Scientist: A leucine stands out in this site on a Verrucomicrobiales LptE family protein, an oily side chain in a loop of otherwise polar and charged residues. We have a 74-residue minibinder for it.

The target is MNKLALFLAPLALSLLTNCAGYQPGSSKPHQLASVTKLAVPTFKNDTLEPRLEVLVTNALIKKLQADGAYQIVPREEADAVLNATITDIDRSQFRAVRSNTLRSSELLMRLRVDYTVDASSGEELLKGQVQGASNIVIDPSLQITERQALADAAERLSISMASAVSEGW

The starting binder is DEEEEYEREIARAFAFFKERYRDRPGGERFIRFIEEQYEEILEKYREFESPESRRRFKRNLYNYFERKYEEAQQ

The two are predicted to dock like this:
């Protein structure tokens, strides 16, 4: 009846397999291959920025749930626990001397995180460091811009962390 | 006693910061700002589980006060 449809179905399947040159589960770090249920306790915060640990933890959980590599569960149900500490926040503000604008500046913000993924048995499975950086132009009269830079850095950090535990980066 | 040791460490750090800002413009006002935060900072310092986190926190505290001082001059 429809020979073109019969040929197109195998081709479509071939395209799907070709596009999946690496499989989601196969890109996981080898050390985490057996981990399906992950607990992500609130990050420890070695900085003076209040609530930064909540911001970063929530951004990571959201990213991990969107990625789907892990089921985020309470510690009691988890195969492994991601233990993380925000170690530094570096903030540099460049005044607009170079731009000849009196009211604008550029804010560079960098967050650094040390982490481990520890099996529920206590064995350390993975250890690493990630960072998230934001570079944003701010007006000193717009406090929202500084908050936006912090949120953007936290989001960038969450992407790097999720990549490290889901794709082995 | 570890709690007394941690209090002494933070008290020494605050003495350093107060000396650092004493003679700067607006320094007396900034020293009051620092002192208002003493108890919160000490409480957080006591909660750290490792010497490494405490060392990082002290470094971060220095950078934090420098930034807050610069903001206060605007």
């Amino acid at each position: 009846m429809n020979k073109l449809a019969l040929f197109l179905a195998p081709l479509a399947l071939s395209l799907l397999t070709n596009c999946a040159g690496y499989q989601p589960g196969s890109s996981k770090p080898h050390q985490l291959a057996s981990v399906t249920k992950l607990a992500v306790p609130t990050f420890k915060n070695d900085t003076l920025e209040p609530r930064l640990e909540v911001l970063v933890t929530n951004a990571l959980i959201k990213k991990l749930q969107a990625d789907g590599a892990y089921q985020i569960v309470p510690r009691e149900e988890a195969d492994a626990v991601l233990n993380a500490t925000i170690t530094d926040i570096d903030r540099s503000q460049f005044r607009a001397v170079r731009s000849n604008t009196l009211r604008s500046s550029e804010l560079l913000m960098r967050l650094r995180v040390d982490y481990t993924v520890d099996a529920s048995s206590g064995e350390e499975l993975l250890k690493g460091q990630v960072q998230g950086a934001s570079n944003i132009v701010i007006d000193p009269s717009l406090q929202i811009t500084e908050r936006q830079a912090l949120a953007d850095a936290a989001e960038r950090l969450s992407i790097s962390m999720a990549s490290a535990v889901s794709e082995g980066w | 006693d570890e709690e007394e040791e941690y209090e002494r460490e933070i008290a020494r750090a605050f003495a350093f910061f107060k000396e650092r800002y004493r003679d700067r413009p607006g320094g007396e006002r900034f020293i009051r700002f620092i002192e208002e935060q003493y108890e919160e900072i000490l409480e957080k310092y006591r909660e750290f589980e490792s010497p490494e986190s405490r060392r990082r926190f002290k470094r971060n505290l220095y950078n934090y006060f420098e930034r807050k001082y610069e903001e206060a001059q605007q």

Colleague: That leucine is target L48, and the binder faces its loop and the nearby strands mainly with helix 3. All structures here are computed, and so is every verdict on whether binding rises, falls or holds.

Scientist: What happens with R to D at position 56 and F to K at position 57, in helix 3?

Colleague: The modelled interface deteriorates sharply. The parent's R56 lies against target D46 and T87 and forms salt bridges with D46 and D114, while F57 covers target L48. The mutant has no reliable placement. An acid facing acids and a charge facing leucine could both be responsible.

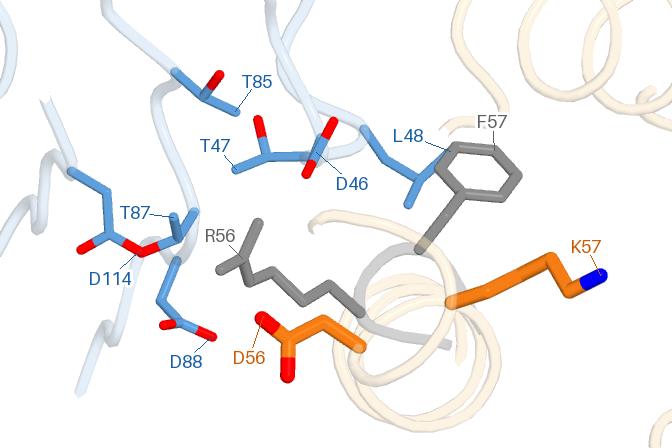
R56D and F57K on the parent's pose near target D46, L48 and D114, with old side chains gray, new ones orange and target residues blue. Only one of the repeated predictions is pictured each time, with dashes for its possible hydrogen bonds; the text goes by what most predictions agree on, which may be fewer bonds.

Scientist: And R to W at position 56 with N to T at position 60?

Colleague: This mutant scores far below the parent, and its pose is uncertain. Tryptophan cannot form arginine's salt bridges. N60, also in helix 3, hydrogen-bonds to the backbone of target D46 and T87 and rests on T47, and threonine may be too short to do that.

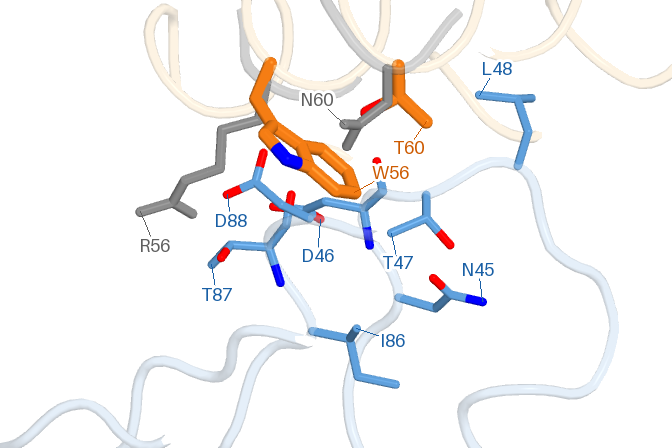
R56W and N60T on the parent's pose near target D46, T47 and T87.

Scientist: Suppose we only change N to E at position 60.

Colleague: Predicted affinity decreases steeply, with no dependable pose. Asparagine's amide can both donate and accept hydrogen bonds. Glutamate only accepts, and probably brings unwelcome charge close to target D46 and D88.

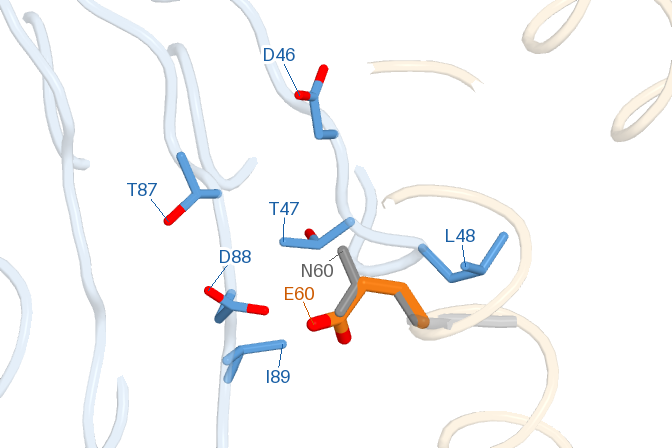
N60E on the parent's pose near target D46, T47, T87 and D88.

Scientist: What about K to R at position 44 of the binder, in helix 2?

Colleague: It scores about level, so the parent stays. The lysine hydrogen-bonds to the backbone of target N45. Arginine keeps that bond and reaches the T47 backbone too, without evident benefit.

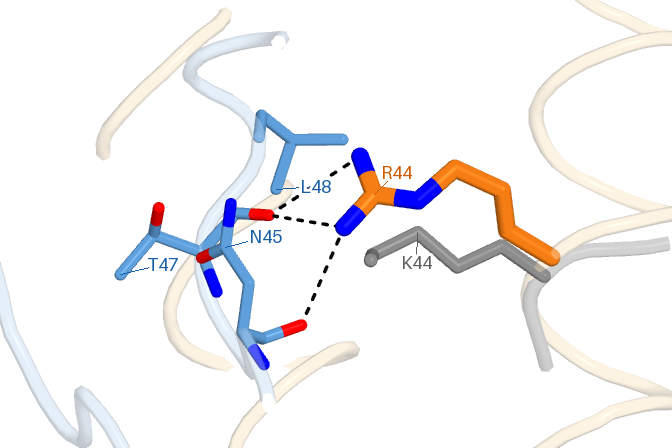
Binder K44R beside target N45 and T47.

Scientist: Take R to A at position 59 with Q to L at position 74.

Colleague: There is a large decrease in predicted affinity, and the model cannot settle on a pose. R59 in helix 3 forms a salt bridge with target D88, whereas Q74, at the binder's tip, only grazes target R95. I suspect the lost bridge, though this pair cannot separate the two.

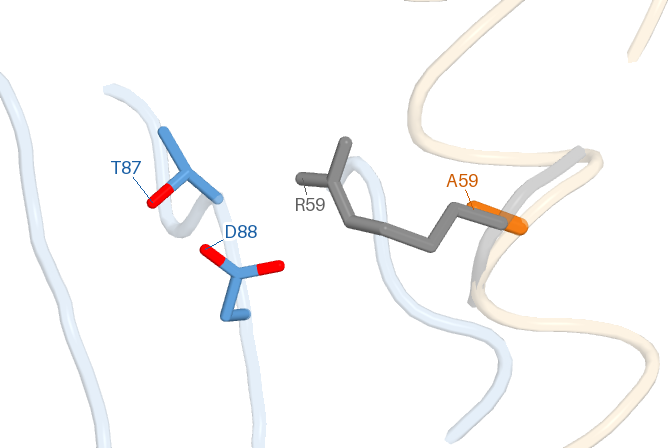
R59A beside target T87 and D88.

Scientist: How does L to F at position 61 fare?

Colleague: The modelled interface improves, and this mutant becomes the parent. Both side chains lean from helix 3 onto target L48, and the ring may cover it more fully. Elsewhere, binder K44 and N63 gain hydrogen bonds to the backbone of target T47 and I89, respectively, and binder E70 pairs with target R91. The R59 bridge to target D88 drops out, so the cause may be spread across the interface.

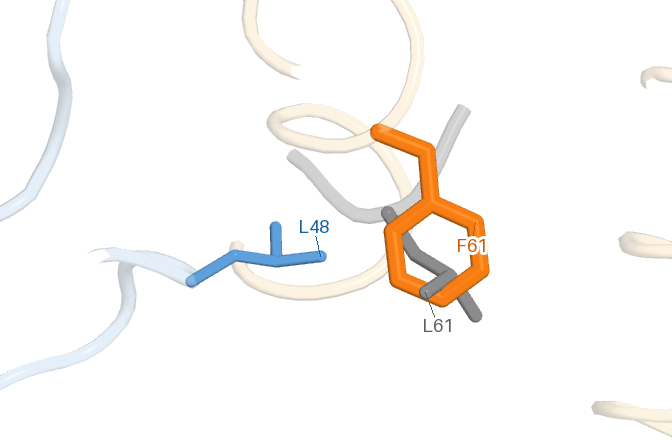
L61F beside target L48.

Scientist: Then F to M at position 61, together with R to Y at position 67?

Colleague: Predicted affinity increases greatly, and both changes carry forward. M61 keeps the contact with target L48. Further along helix 3, R67 had salt bridges with target E49 and E146 but pressed against the like-charged R91. Y67 lies against target R91, L107 and E146 and hydrogen-bonds to Q93, plausibly replacing repulsion with a snug aromatic fit. Binder R59 regains its bridge and Q74 bonds to target Q93, while the new N63 and E70 contacts go. Neither change can take sole credit.

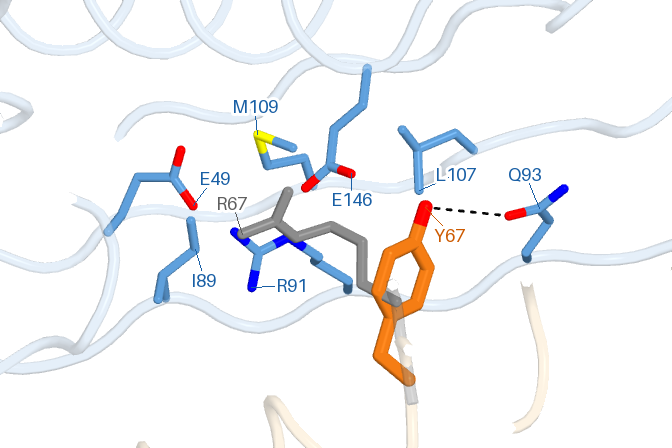
R67Y among target E49, R91, Q93, L107 and E146.

Scientist: What of K to E at position 44 and R to E at position 56 in the binder?

Colleague: The mutant scores far below the parent and has no trustworthy pose. E44 cannot donate lysine's hydrogen bonds to the target N45 and T47 backbone. E56 would face target D46 and D114, probably turning attraction into repulsion.

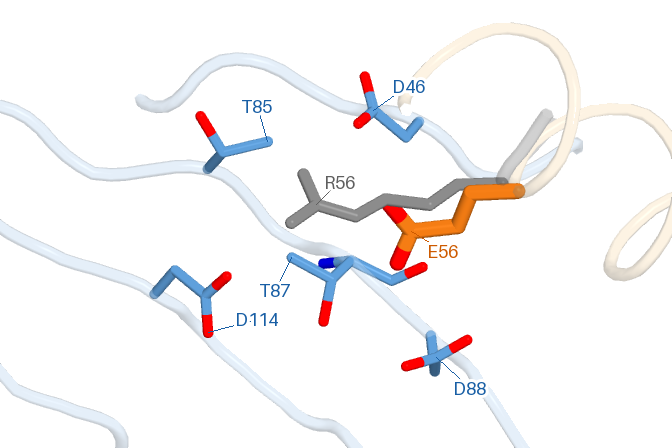
R56E on the parent's pose near target D46, D88 and D114.

Scientist: And N to E at position 60 with N to R at position 63?

Colleague: The modelled interface deteriorates badly. E60 still touches target T47 but loses the backbone hydrogen bonds. In the same helix, N63 skimmed target D90, and R63 only brushes D88, I89 and D90. Binder S53 and R56 also lose contacts with target D46, and R56 its bridge to D114. Since E60 alone was costly earlier, it is the likelier cause.

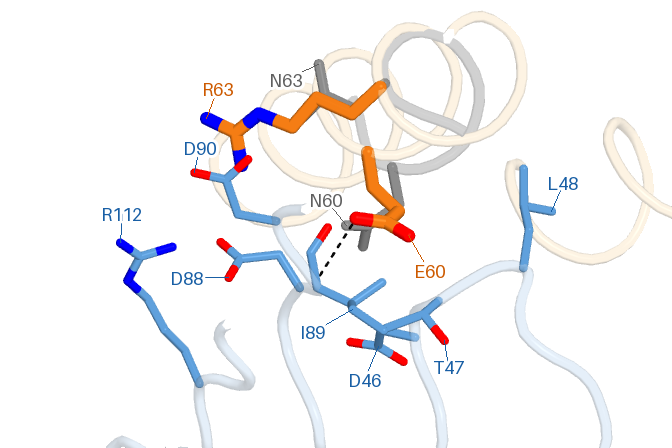
N60E and N63R near target D46, T47, D88, I89 and D90.

Scientist: What does E to D at position 49 of the binder do?

Colleague: Predicted affinity holds roughly steady, and the parent is kept. Either acid forms a salt bridge from this binder loop to target K44, so the shorter reach seems sufficient.

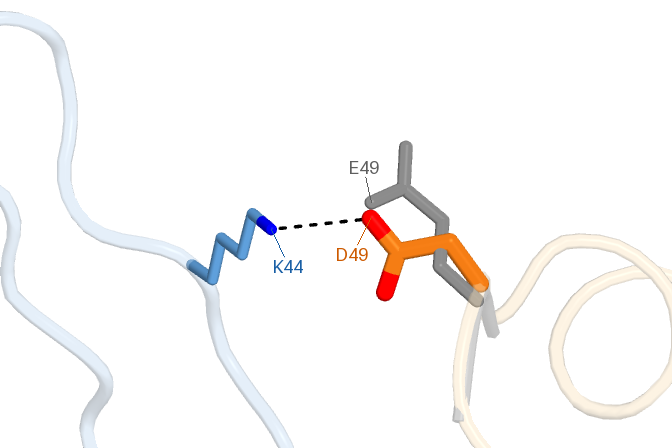
Binder E49D beside target K44.

Scientist: How about Y to N at position 67?

Colleague: That scores below the parent. Asparagine still meets target R91 but loses L107, E146 and the hydrogen bond to Q93. This suggests that tyrosine contributes through its size and hydroxyl, beyond simply being uncharged.

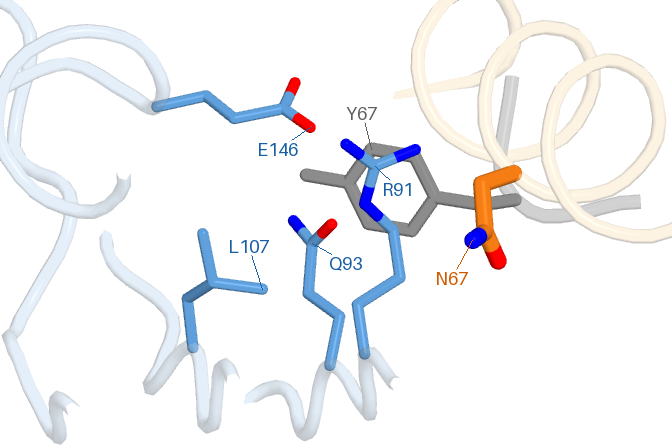
Y67N near target R91, Q93, L107 and E146.

Scientist: Does K to R at position 44 do anything in this parent?

Colleague: The modelled interface is essentially unchanged, so lysine stays. Both side chains hydrogen-bond to the backbone of target N45 and T47.

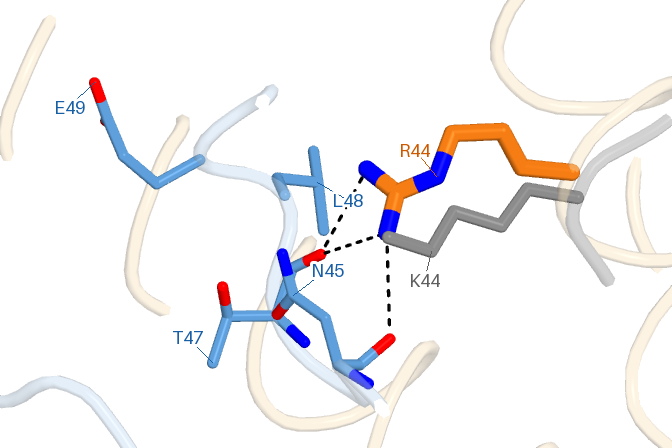
Binder K44R near target N45, T47 and L48.

Scientist: And F to L at position 48, in the binder's loop?

Colleague: Predicted affinity increases, making this the new parent. Phenylalanine rested against target D46, while leucine only lightly touches N45 and D46. The contacts do not explain the gain.

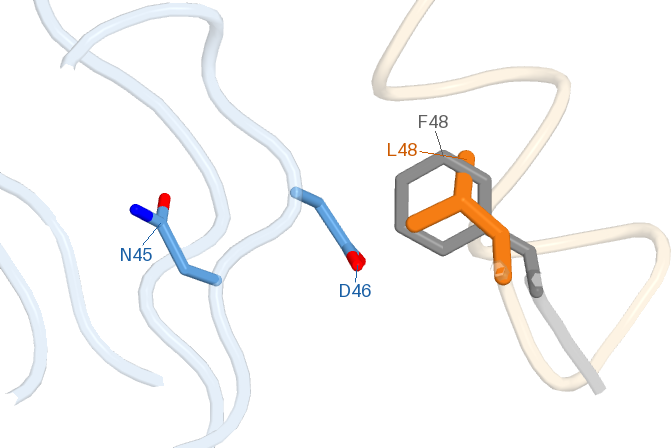
Binder F48L beside target N45 and D46.

Scientist: What about S to E at position 53 with Y to R at position 67?

Colleague: The mutant falls far below the parent, with no credible pose. S53, early in helix 3, hydrogen-bonds to target D46, which would probably repel glutamate. R67 gives up tyrosine's fit against target R91, Q93 and L107. Earlier parents held a pose with R67, so I suspect E53, but it is not isolated.

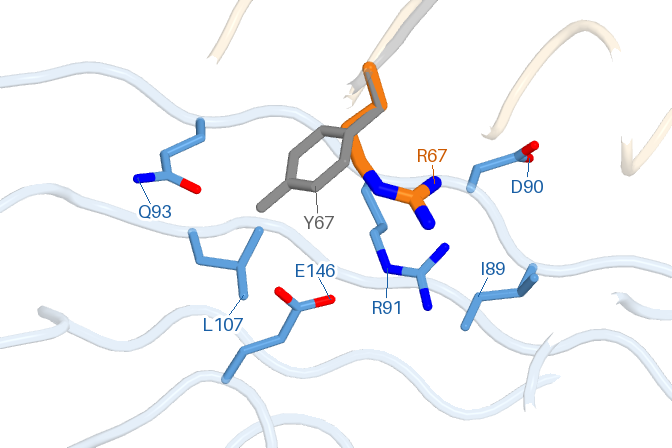
Y67R on the parent's pose near target R91, Q93 and L107.

Scientist: What does R to A at position 59 do alone?

Colleague: Predicted affinity decreases sharply. The bridge to target D88 is gone, and alanine makes no lasting contact. Binder S53 and R56 also let go of target D46. New contacts from binder L48 to target D46, and from binder N63 to target D90 and R91, do not compensate. An earlier parent did well without the bridge, so arginine may also help through its general charge or by keeping the helix seated.

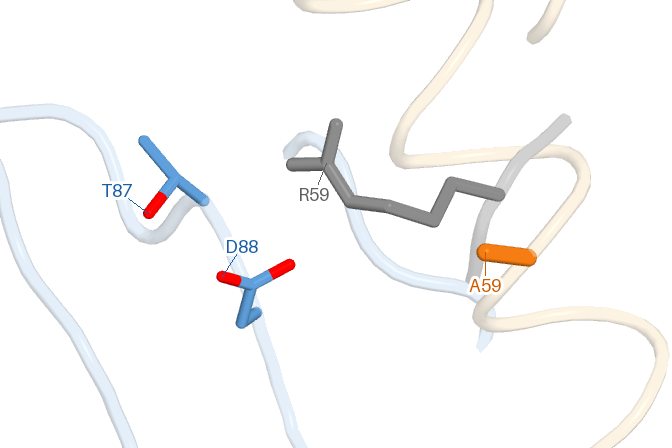
R59A next to target T87 and D88.

Scientist: And K to Y at position 44 of the binder?

Colleague: It scores about even with the parent, which we keep. Tyrosine, like lysine, hydrogen-bonds to the backbone of target N45, so positive charge appears dispensable here.

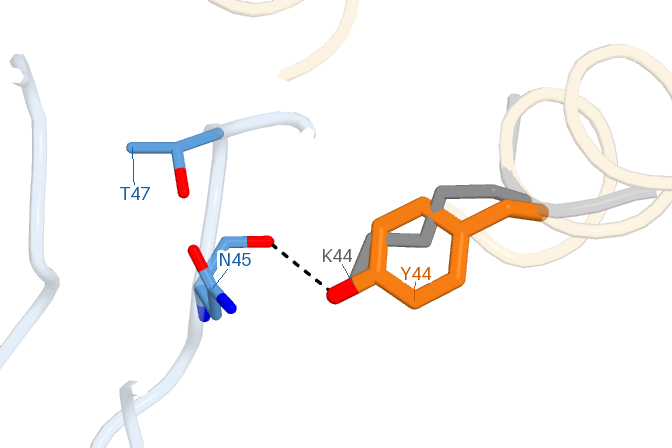
Binder K44Y beside target N45 and T47.

Scientist: What about R to E at position 56 by itself?

Colleague: The modelled interface deteriorates severely, leaving no convincing pose. Glutamate cannot keep the salt bridges to target D46 and D114. With the aspartate and tryptophan mutants, this suggests that the acidic patch needs a positive partner.

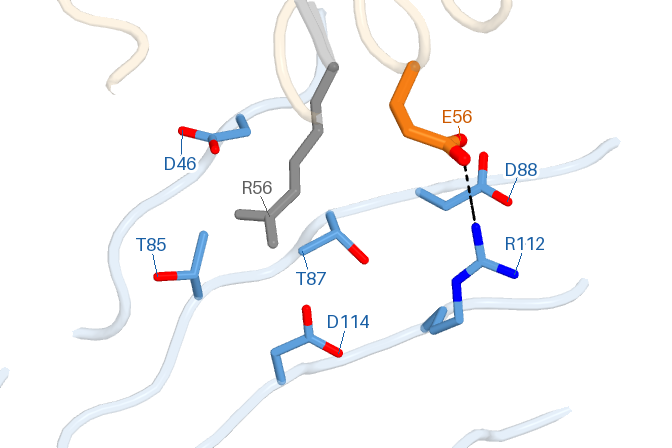
R56E on the parent's pose near target D46, T87 and D114.

Scientist: Which design comes out best overall?

Colleague: The parent carrying F to L at position 48, L to M at position 61 and R to Y at position 67. It scores far above the start, with a confidently modelled interface.

Its sequence is DEEEEYEREIARAFAFFKERYRDRPGGERFIRFIEEQYEEILEKYRELESPESRRRFKRNMYNYFEYKYEEAQQ

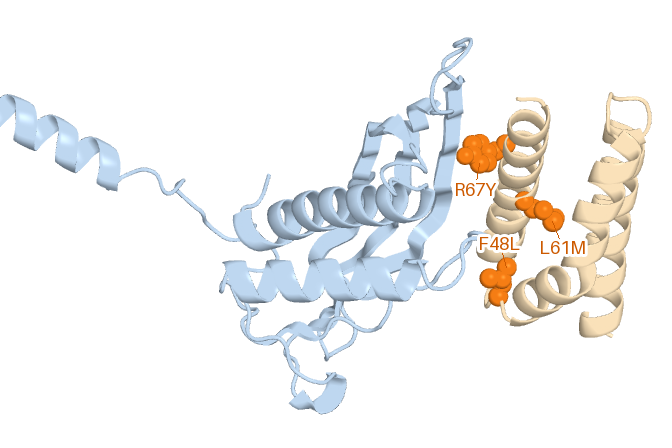
The final complex, with the target pale blue, the binder pale orange and side chains that differ from the start as orange spheres.

Scientist: So what does this target want from a binder?

Colleague: The predictions favor arginines at binder positions 56 and 59, facing target D46, D114 and D88. They favor asparagine at 60, bonding to the backbone of target D46, T87 and I89, and probably a small hydrogen-bond donor at 53. Target L48 is best surrounded by hydrophobic side chains, here binder I41, F57, M61 and Y64, while tyrosine at 67 suits target R91, Q93 and L107. At the edge, leucine is preferred to phenylalanine at binder 48, position 49 takes either acid, and position 44 accepts lysine, arginine or tyrosine. Avoid acids at 56 and 60, and probably at 53, and avoid shrinking 59 or 67.